# A minibinder on the loops of an archaeal MoaD/ThiS protein

The binder covers a surface made mostly of loops on its target, an archaeal MoaD/ThiS family protein. An aromatic loop lies at one side, a proline and several charged residues occupy the middle, and a short hydrophobic helix and the C-terminal tail complete the site. The binder is a helical miniprotein of 94 residues. Every structure here is a prediction, and every statement about binding is inferred from those structures, without measurement.

Target sequence: MITVKVRILTGLKNKVGSDEVTLLFDKPVSIRRVLEAICEKFNLRNEDIFWFNILRPDLRIFVNGVDYLILGGLDAIIEQSCEIVLLGVSHGG

Starting binder: SRREYNLLHLQLRNAFTAIMFGRGGVPEAARFSRRLIALGEEEANALVASTYVFLLESGKRLSPELHRVMREGIRRIEDPELKRAFTERARAAQ

Here is the predicted structure of the unmutated complex.
């Protein structure tokens, strides 16, 4: 049993209605699968997270404080319980 | 390769962040977009195209060089529906 705690910060908070969610998986899953599970749980459209299977440019993902791109991108596998931060970069002009 | 793509993706995203906060980044975005396009992968072209649309819709001033490079990302997209979507959004944002 893998517990993934996801903190949802600026950019998505209004659509999710929560600033934290816990997901449970019975086997290792990709970061992409975690994001898909968030969409399913909160009835988000695919376009709220992905533009054409690529993370939206204004979103950031950190797994235990490490940028997901350093971990291997969306296809990197989560093998142990962890914390994920999902946040949007707001433009200030 | 996947590793090369992920590193260039990170670099373009850092340049994107700098542009979004008014802290330079335009020459870097052009450089890393060019390298992504050179990979010849649909995902890399889509990354460049989506980044371009986001910058335009955010009202950011881009150099003529960055416009040319990122438009090339859109032109390189092989999926016609995807190319049309990015082309139309980029046009509408200008």
């Amino acid at each position: 049993m893998i517990t993934v705690k996801v903190r949802i910060l600026t950019g998505l908070k209004n659509k999710v209605g929560s600033d934290e969610v816990t997901l449970l998986f019975d086997k290792p899953v990709s970061i992409r699968r975690v994001l898909e599970a968030i969409c399913e749980k909160f009835n988000l459209r695919n376009e709220d997270i992905f533009w054409f299977n690529i993370l939206r440019p204004d979103l950031r993902i950190f797994v235990n404080g490490v940028d997901y791109l350093i971990l291997g991108g969306l296809d990197a596998i989560i093998e142990q319980s962890c914390e994920i931060v999902l946040l949007g970069v707001s433009h200030g002009g | 390769s996947r590793r090369e793509y992920n590193l260039l993706h990170l670099q373009l995203r850092n340049a994107f962040t700098a542009i979004m906060f008014g802290r330079g980044g335009v020459p870097e975005a052009a450089r890393f977009s060019r390298r992504l396009i050179a990979l010849g992968e649909e995902e890399a072209n889509a990354l460049v195209a989506s980044t371009y649309v986001f910058l335009l819709e955010s009202g950011k001033r881009l150099s003529p060089e960055l416009h040319r490079v990122m438009r090339e990302g859109i032109r390189r997209i092989e999926d016609p529906e995807l190319k049309r979507a990015f082309t139309e959004r980029a046009r509408a944002a200008q």

At the start, binder helix 1 runs from the target's Leu69, past Arg60 and Pro57, to Val89 and His91 in the tail. Helix 3 meets the target's Trp51, Ile54, Pro57 and Asp58, while helix 5 rests on Trp51 and Phe52. All edits are to the binder, and each mutant is made from and compared with the best design so far.

## The two ends of helix 1

The first mutant combines R2E and F16W, and is predicted to weaken binding sharply. Binder position 2 goes from having no stable contact to grazing the target's Gly72. Phe16 lies on the target's Pro57 and Asp58, whereas the larger tryptophan keeps Pro57 and trades Asp58 for Arg60. The indole may fit this spot poorly, but its effect cannot be separated from the charge reversal at position 2.

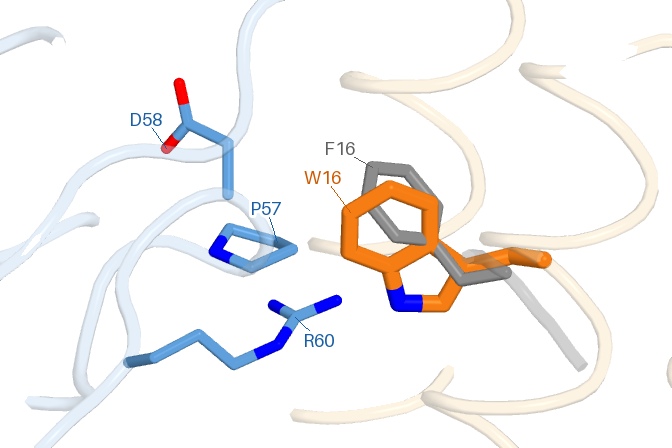
F16W near target Pro57, Asp58 and Arg60, with the old side chain in gray, the new one in orange and target residues in blue. Each close-up shows one of several predicted models, with close polar atoms joined by dashes; only those that persist from model to model count as bonds in the text.

L10T is predicted to weaken binding. The binder's Leu10 sits against the target's Leu69, which threonine hardly reaches. A shorter, partly polar side chain probably leaves this hydrophobic patch less well covered.

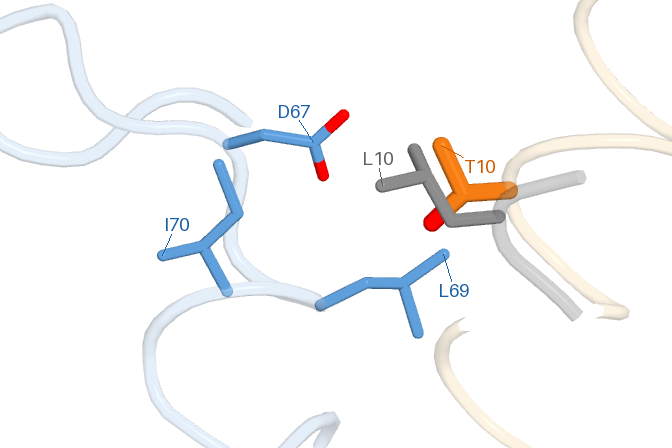
L10T beside target Asp67, Leu69 and Ile70.

## Helix 3 and the Trp51 loop

Predicted binding also falls with E43D. The binder's Glu43 leans on the target's Ile54, while aspartate makes no lasting contact. Since the charge is unchanged, the likely cause is the missing methylene: even a charged residue can offer useful nonpolar surface along its stem.

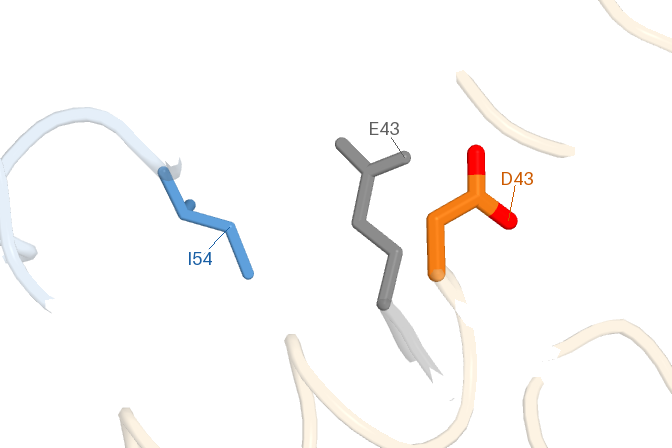
E43D and target Ile54.

S50A is predicted to strengthen binding. On helix 3, Ser50 only brushes the target's Trp51 and Pro57, but alanine settles against Trp51. A methyl group plausibly suits the indole better than a hydroxyl does, and alanine also favors a helix. Elsewhere, the binder's Arg13 moves clear of the like charge on target Arg60, contacts Leu55, and hydrogen bonds to the backbone of Leu55 and Arg56. This mutant becomes the best design so far.

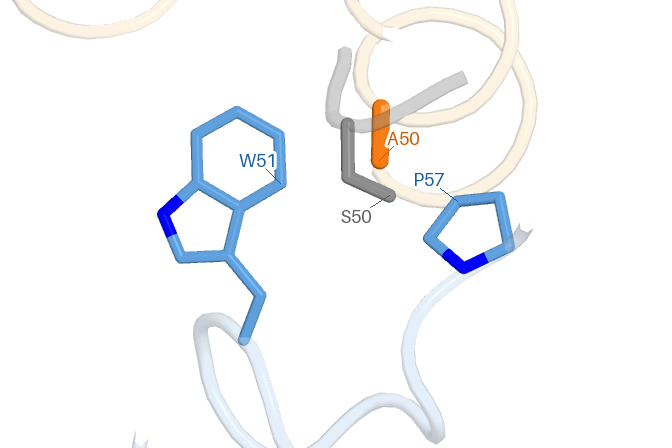
S50A next to target Trp51 and Pro57.

## The stretch from Pro57 to Val89

With F16H, binding is predicted to weaken. The binder's Phe16 now spans the target's Pro57, Asp58 and Val89, and histidine retains only Pro57. The smaller, more polar ring seems unable to cover the same ground. Binder Arg13 also gives up its new backbone bonds and returns toward target Arg60.

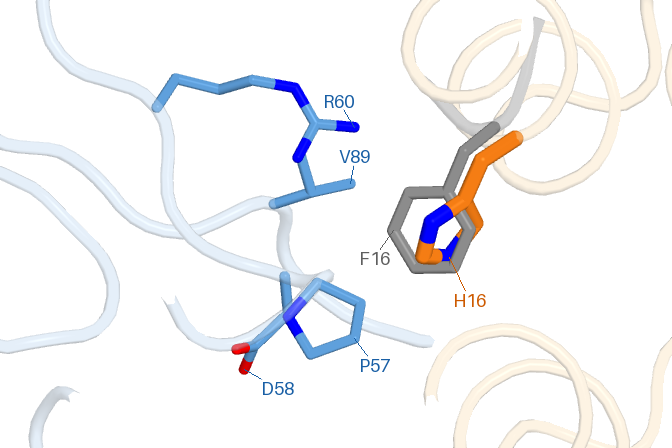
F16H among target Pro57, Asp58, Arg60 and Val89.

The T17E mutant is predicted to bind more weakly. The binder's Thr17 hydrogen bonds to the target's Arg60 and touches Val89. Glutamate forms a salt bridge with Arg60 but leaves Val89, so the charge pair apparently does not repay what is lost. Binder Leu10 also parts from target Asp67 and Ile70, and Arg13 exchanges its bond to target Leu55 for a salt bridge with Asp67, close to Arg60. These shifts at positions 10 and 13 cannot be tied firmly to the glutamate's chemistry.

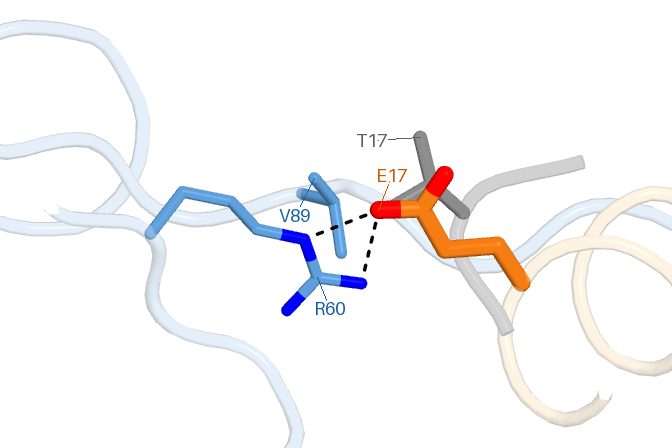
T17E with target Arg60 and Val89.

F54I likewise weakens predicted binding. On helix 3, Phe54 reaches the target's Trp51, Arg56, Pro57 and Asp58, and isoleucine keeps all but Arg56. Its shorter reach and branching near the backbone may fit less well here. Binder Glu43 regains target Ile54, while Leu10 and Arg13 shift as they do with T17E.

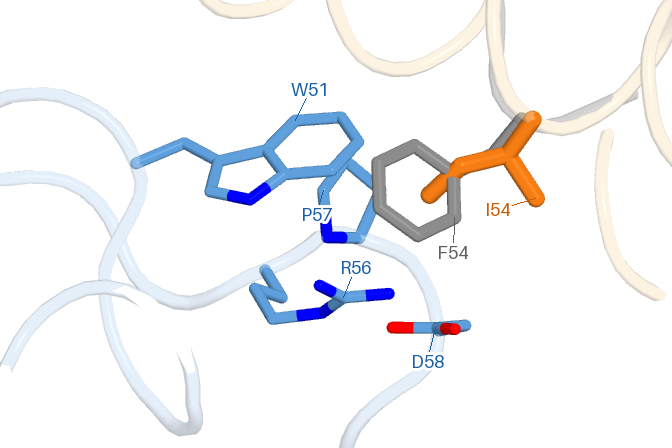
F54I facing target Trp51, Arg56, Pro57 and Asp58.

F21Q is predicted to weaken binding by a wide margin. Near the end of helix 1, Phe21 rests on the target's Val89, whereas glutamine merely skims Ser90. An amide is presumably a poor substitute for a ring beside valine, though one lost contact may not explain so large a drop. The same shifts at binder Leu10 and Arg13 recur, suggesting that they are not specific to any one edit.

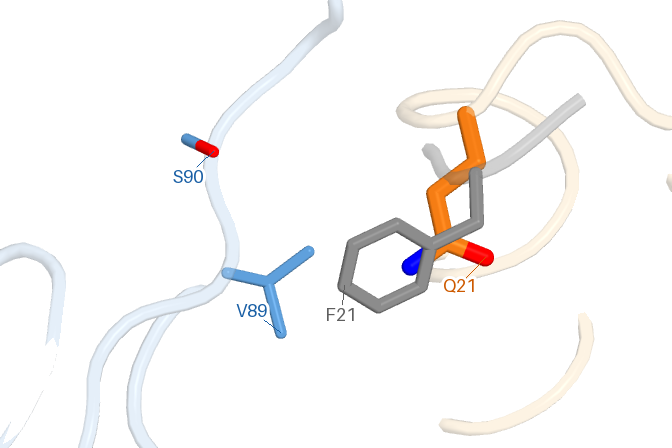
F21Q near target Val89 and Ser90.

## The Leu69 patch and the aromatic loop

Together, N6V and L10Y are predicted to weaken binding. Valine touches the target's Leu69 just as the binder's Asn6 does. Tyrosine also keeps Leu69 but loses Leu10's contacts with target Asp67 and Ile70, perhaps because a rigid ring cannot follow that surface. Binder Arg2 gains a bond to the backbone of target Gly72, while Arg13 loses its bonds to Leu55 and Arg56. Neither edit can be blamed alone.

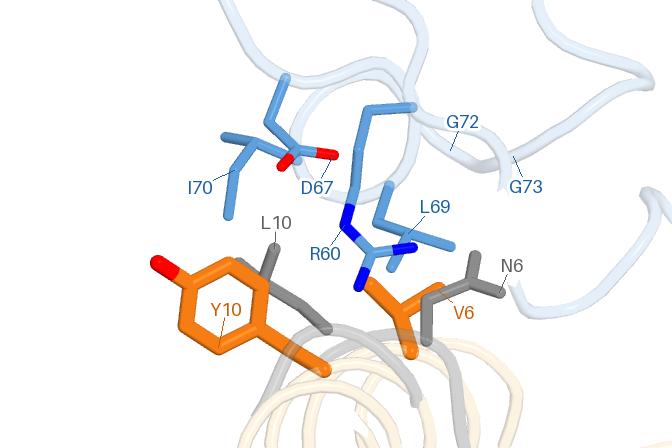
L10Y and N6V around target Asp67, Leu69, Ile70 and Gly72.

A50G lowers the predicted binding strength. The binder's glycine makes a backbone hydrogen bond to the target's Trp51, but the methyl that lay against that residue is gone, and Leu10 and Arg13 shift again. With serine and glycine both behind alanine, this position appears to want a small nonpolar group on a steady helix.

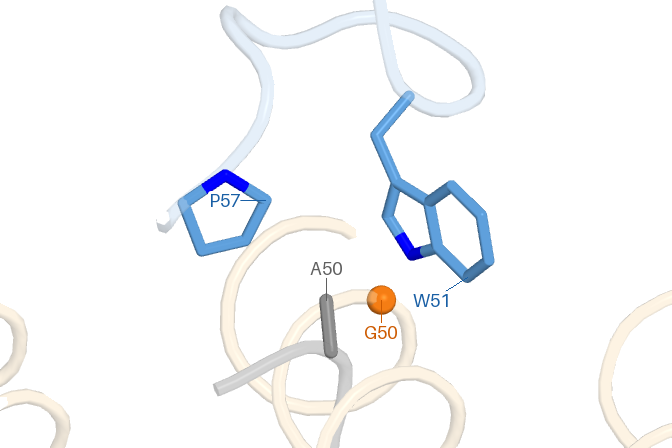
A50G beside target Trp51 and Pro57.

The mutant carrying L10I and A85Q is predicted to bind less tightly. Isoleucine holds the target's Leu69 but lets go of Asp67 and Ile70, and binder Arg13 loses its bonds to target Leu55 and Arg56. On helix 5, glutamine lies against the target's Phe52, which Ala85 only grazes. Leucine's exact shape may matter, although the second edit leaves that uncertain.

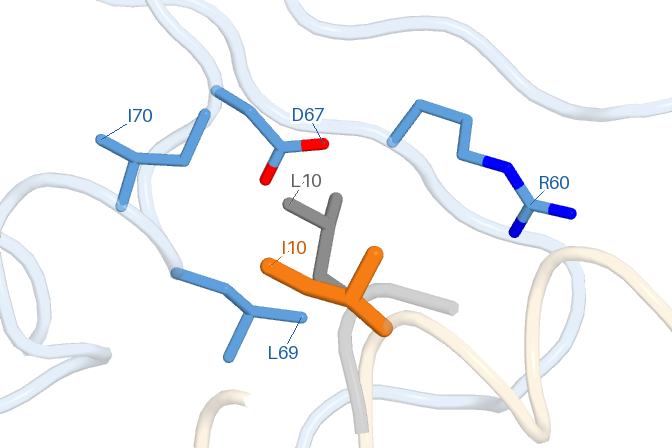
L10I with target Asp67, Leu69 and Ile70.

L10R is also predicted to weaken binding. Arginine's long stem keeps the target's Leu69 and Ile70, but it loses Asp67 instead of forming a salt bridge with it. Binder Arg13 again drifts toward target Arg60. Another positive charge may be unwelcome between that pair of arginines and a hydrophobic patch.

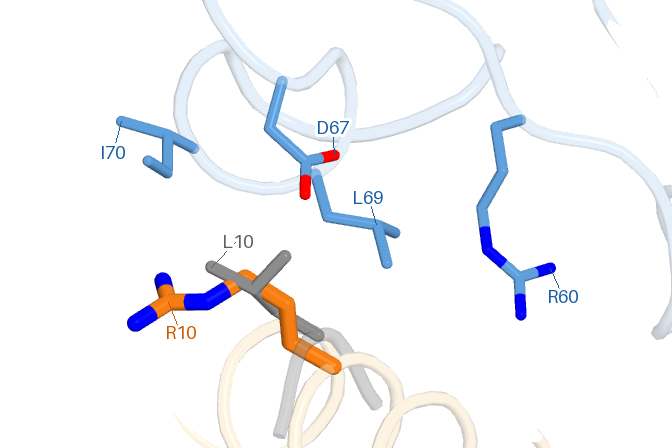
L10R near target Arg60, Asp67, Leu69 and Ile70.

Combining L10N with T17Y brings a large predicted loss of binding. Asparagine makes only glancing contact with the target's Arg60, Asp67 and Leu69. Tyrosine lies against Arg60 and Val89 but lacks Thr17's hydrogen bond, and binder Arg13 leaves target Leu55. The result fits the cost of a short polar residue at position 10, though the tyrosine may contribute too.

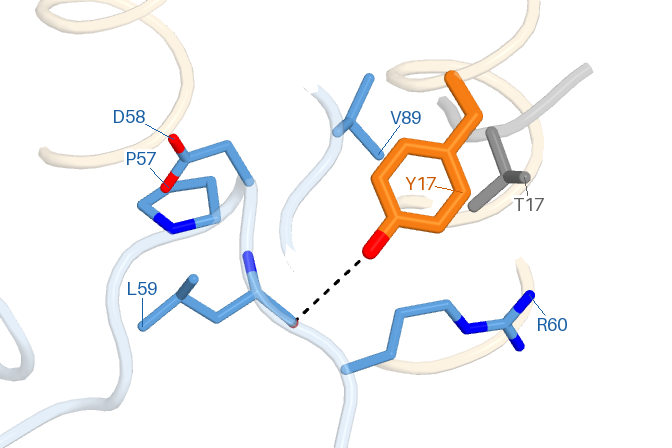
T17Y among target Pro57, Asp58, Arg60 and Val89.

## The backbone around Arg60 and the rim of the site

R13K and F54Y together are predicted to strengthen binding. Lysine keeps Arg13's hydrogen bonds to the backbone of target Arg56, Pro57 and Leu59, and its contact with Arg60, while releasing Leu55. Tyrosine covers the target's Trp51, Pro57 and Asp58 but not Arg56 in this model, and binder Ser58 picks up target His91. Lysine may sit more easily beside Arg60, but the contacts give no clear reason for the gain or for crediting either edit. Both are carried forward in the best design so far.

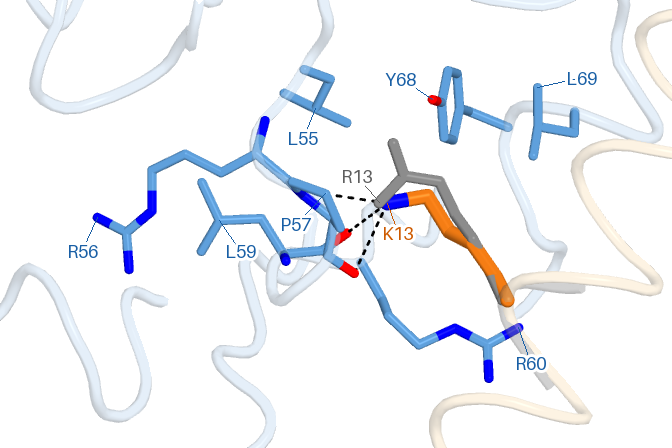
R13K with target Leu55, Arg56, Pro57, Leu59 and Arg60.

K60I leaves predicted binding essentially unchanged. The binder's Lys60, in a loop after helix 3, has no stable partner. Isoleucine reaches the target's His91, but binder Ser58 loses that same residue, so one peripheral contact may simply replace another. The edit is not kept.

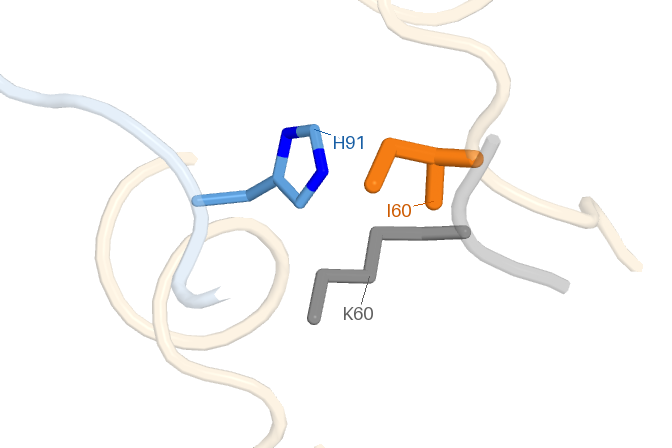
K60I and target His91.

Binding is predicted to strengthen with L82K. On helix 5, both leucine and lysine lie against the target's Phe52. Lysine can lay its stem on a ring while keeping its charge in water, and might add a cation–π interaction, but the contacts do not establish this. Elsewhere, binder Lys60 gains target His91, and Phe21 loses Val89. The edit joins the best design so far.

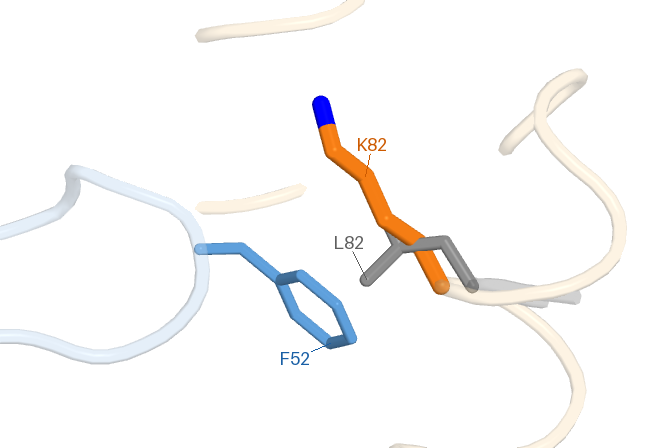
L82K against target Phe52.

The mutant with K13D and Y54M has about the same predicted binding. Aspartate gives up Lys13's bonds to the target backbone and engages Arg60 through a salt bridge and a hydrogen bond from its own backbone. Methionine matches Tyr54's current contacts with target Trp51, Arg56, Pro57 and Asp58, hinting that reach matters more than aromaticity. Binder Asn14 loses its bond to target Arg60, and Phe16 loses Pro57. Gains and losses could be cancelling, and neither edit is kept.

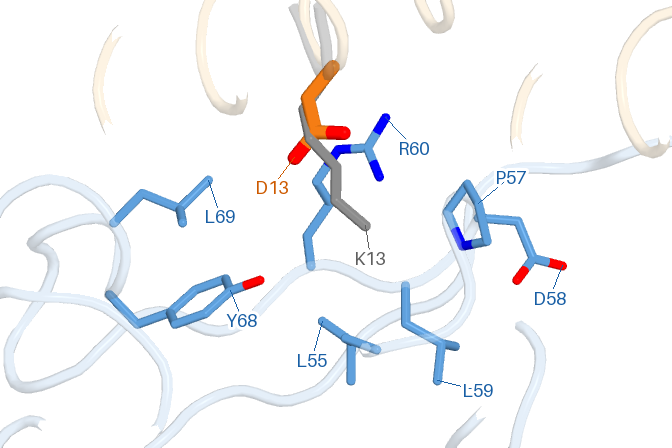
K13D near target Pro57, Asp58, Leu59 and Arg60.

K13A makes no appreciable difference to predicted binding. The binder's alanine touches the target's Arg60 and hydrogen bonds to it through its backbone, while the lysine's bonds to Arg56, Pro57 and Leu59 disappear. Those bonds therefore seem to offer little net benefit, perhaps because the lysine must shed water to form them. Lys13 stays.

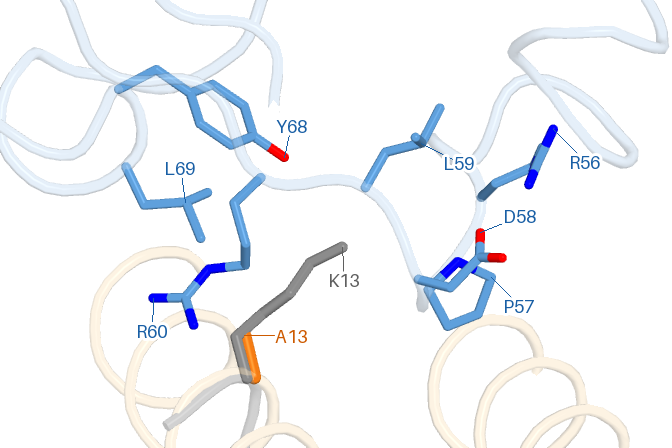
K13A beside target Arg56, Pro57, Leu59 and Arg60.

## The interface as a whole

The best design overall carries R13K, S50A, F54Y and L82K. It is predicted to bind far more strongly than the start, with a confidently modelled interface.

Final binder: SRREYNLLHLQLKNAFTAIMFGRGGVPEAARFSRRLIALGEEEANALVAATYVYLLESGKRLSPELHRVMREGIRRIEDPEKKRAFTERARAAQ

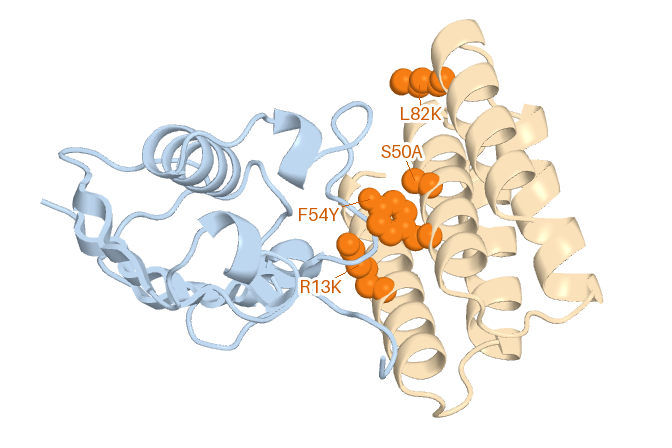
The final complex, with the target in pale blue, the binder in pale orange and the side chains that differ from the start as orange spheres.

The predictions favor well-fitted nonpolar contacts across this target. On binder helix 1, they favor leucine at position 10 against the target's Leu69 and Ile70, phenylalanine at 16 over Pro57, Asp58 and Val89, and threonine at 17 bonded to Arg60. Phenylalanine is strongly preferred to glutamine at 21, even though its contact with Val89 is absent from the final model. Position 13 is permissive, with alanine doing about as well as lysine.

On binder helices 3 and 5, the predictions favor alanine at 50 against the target's Trp51, a far-reaching side chain such as tyrosine at 54, glutamate over aspartate at 43, and lysine over leucine at 82 beside Phe52.

They argue against shorter polar replacements at binder positions 10 and 16, arginine at 10, glycine at 50 and isoleucine at 54. A new salt bridge to the target's Arg60 or a new contact with His91 is not, by itself, a reason to expect tighter binding.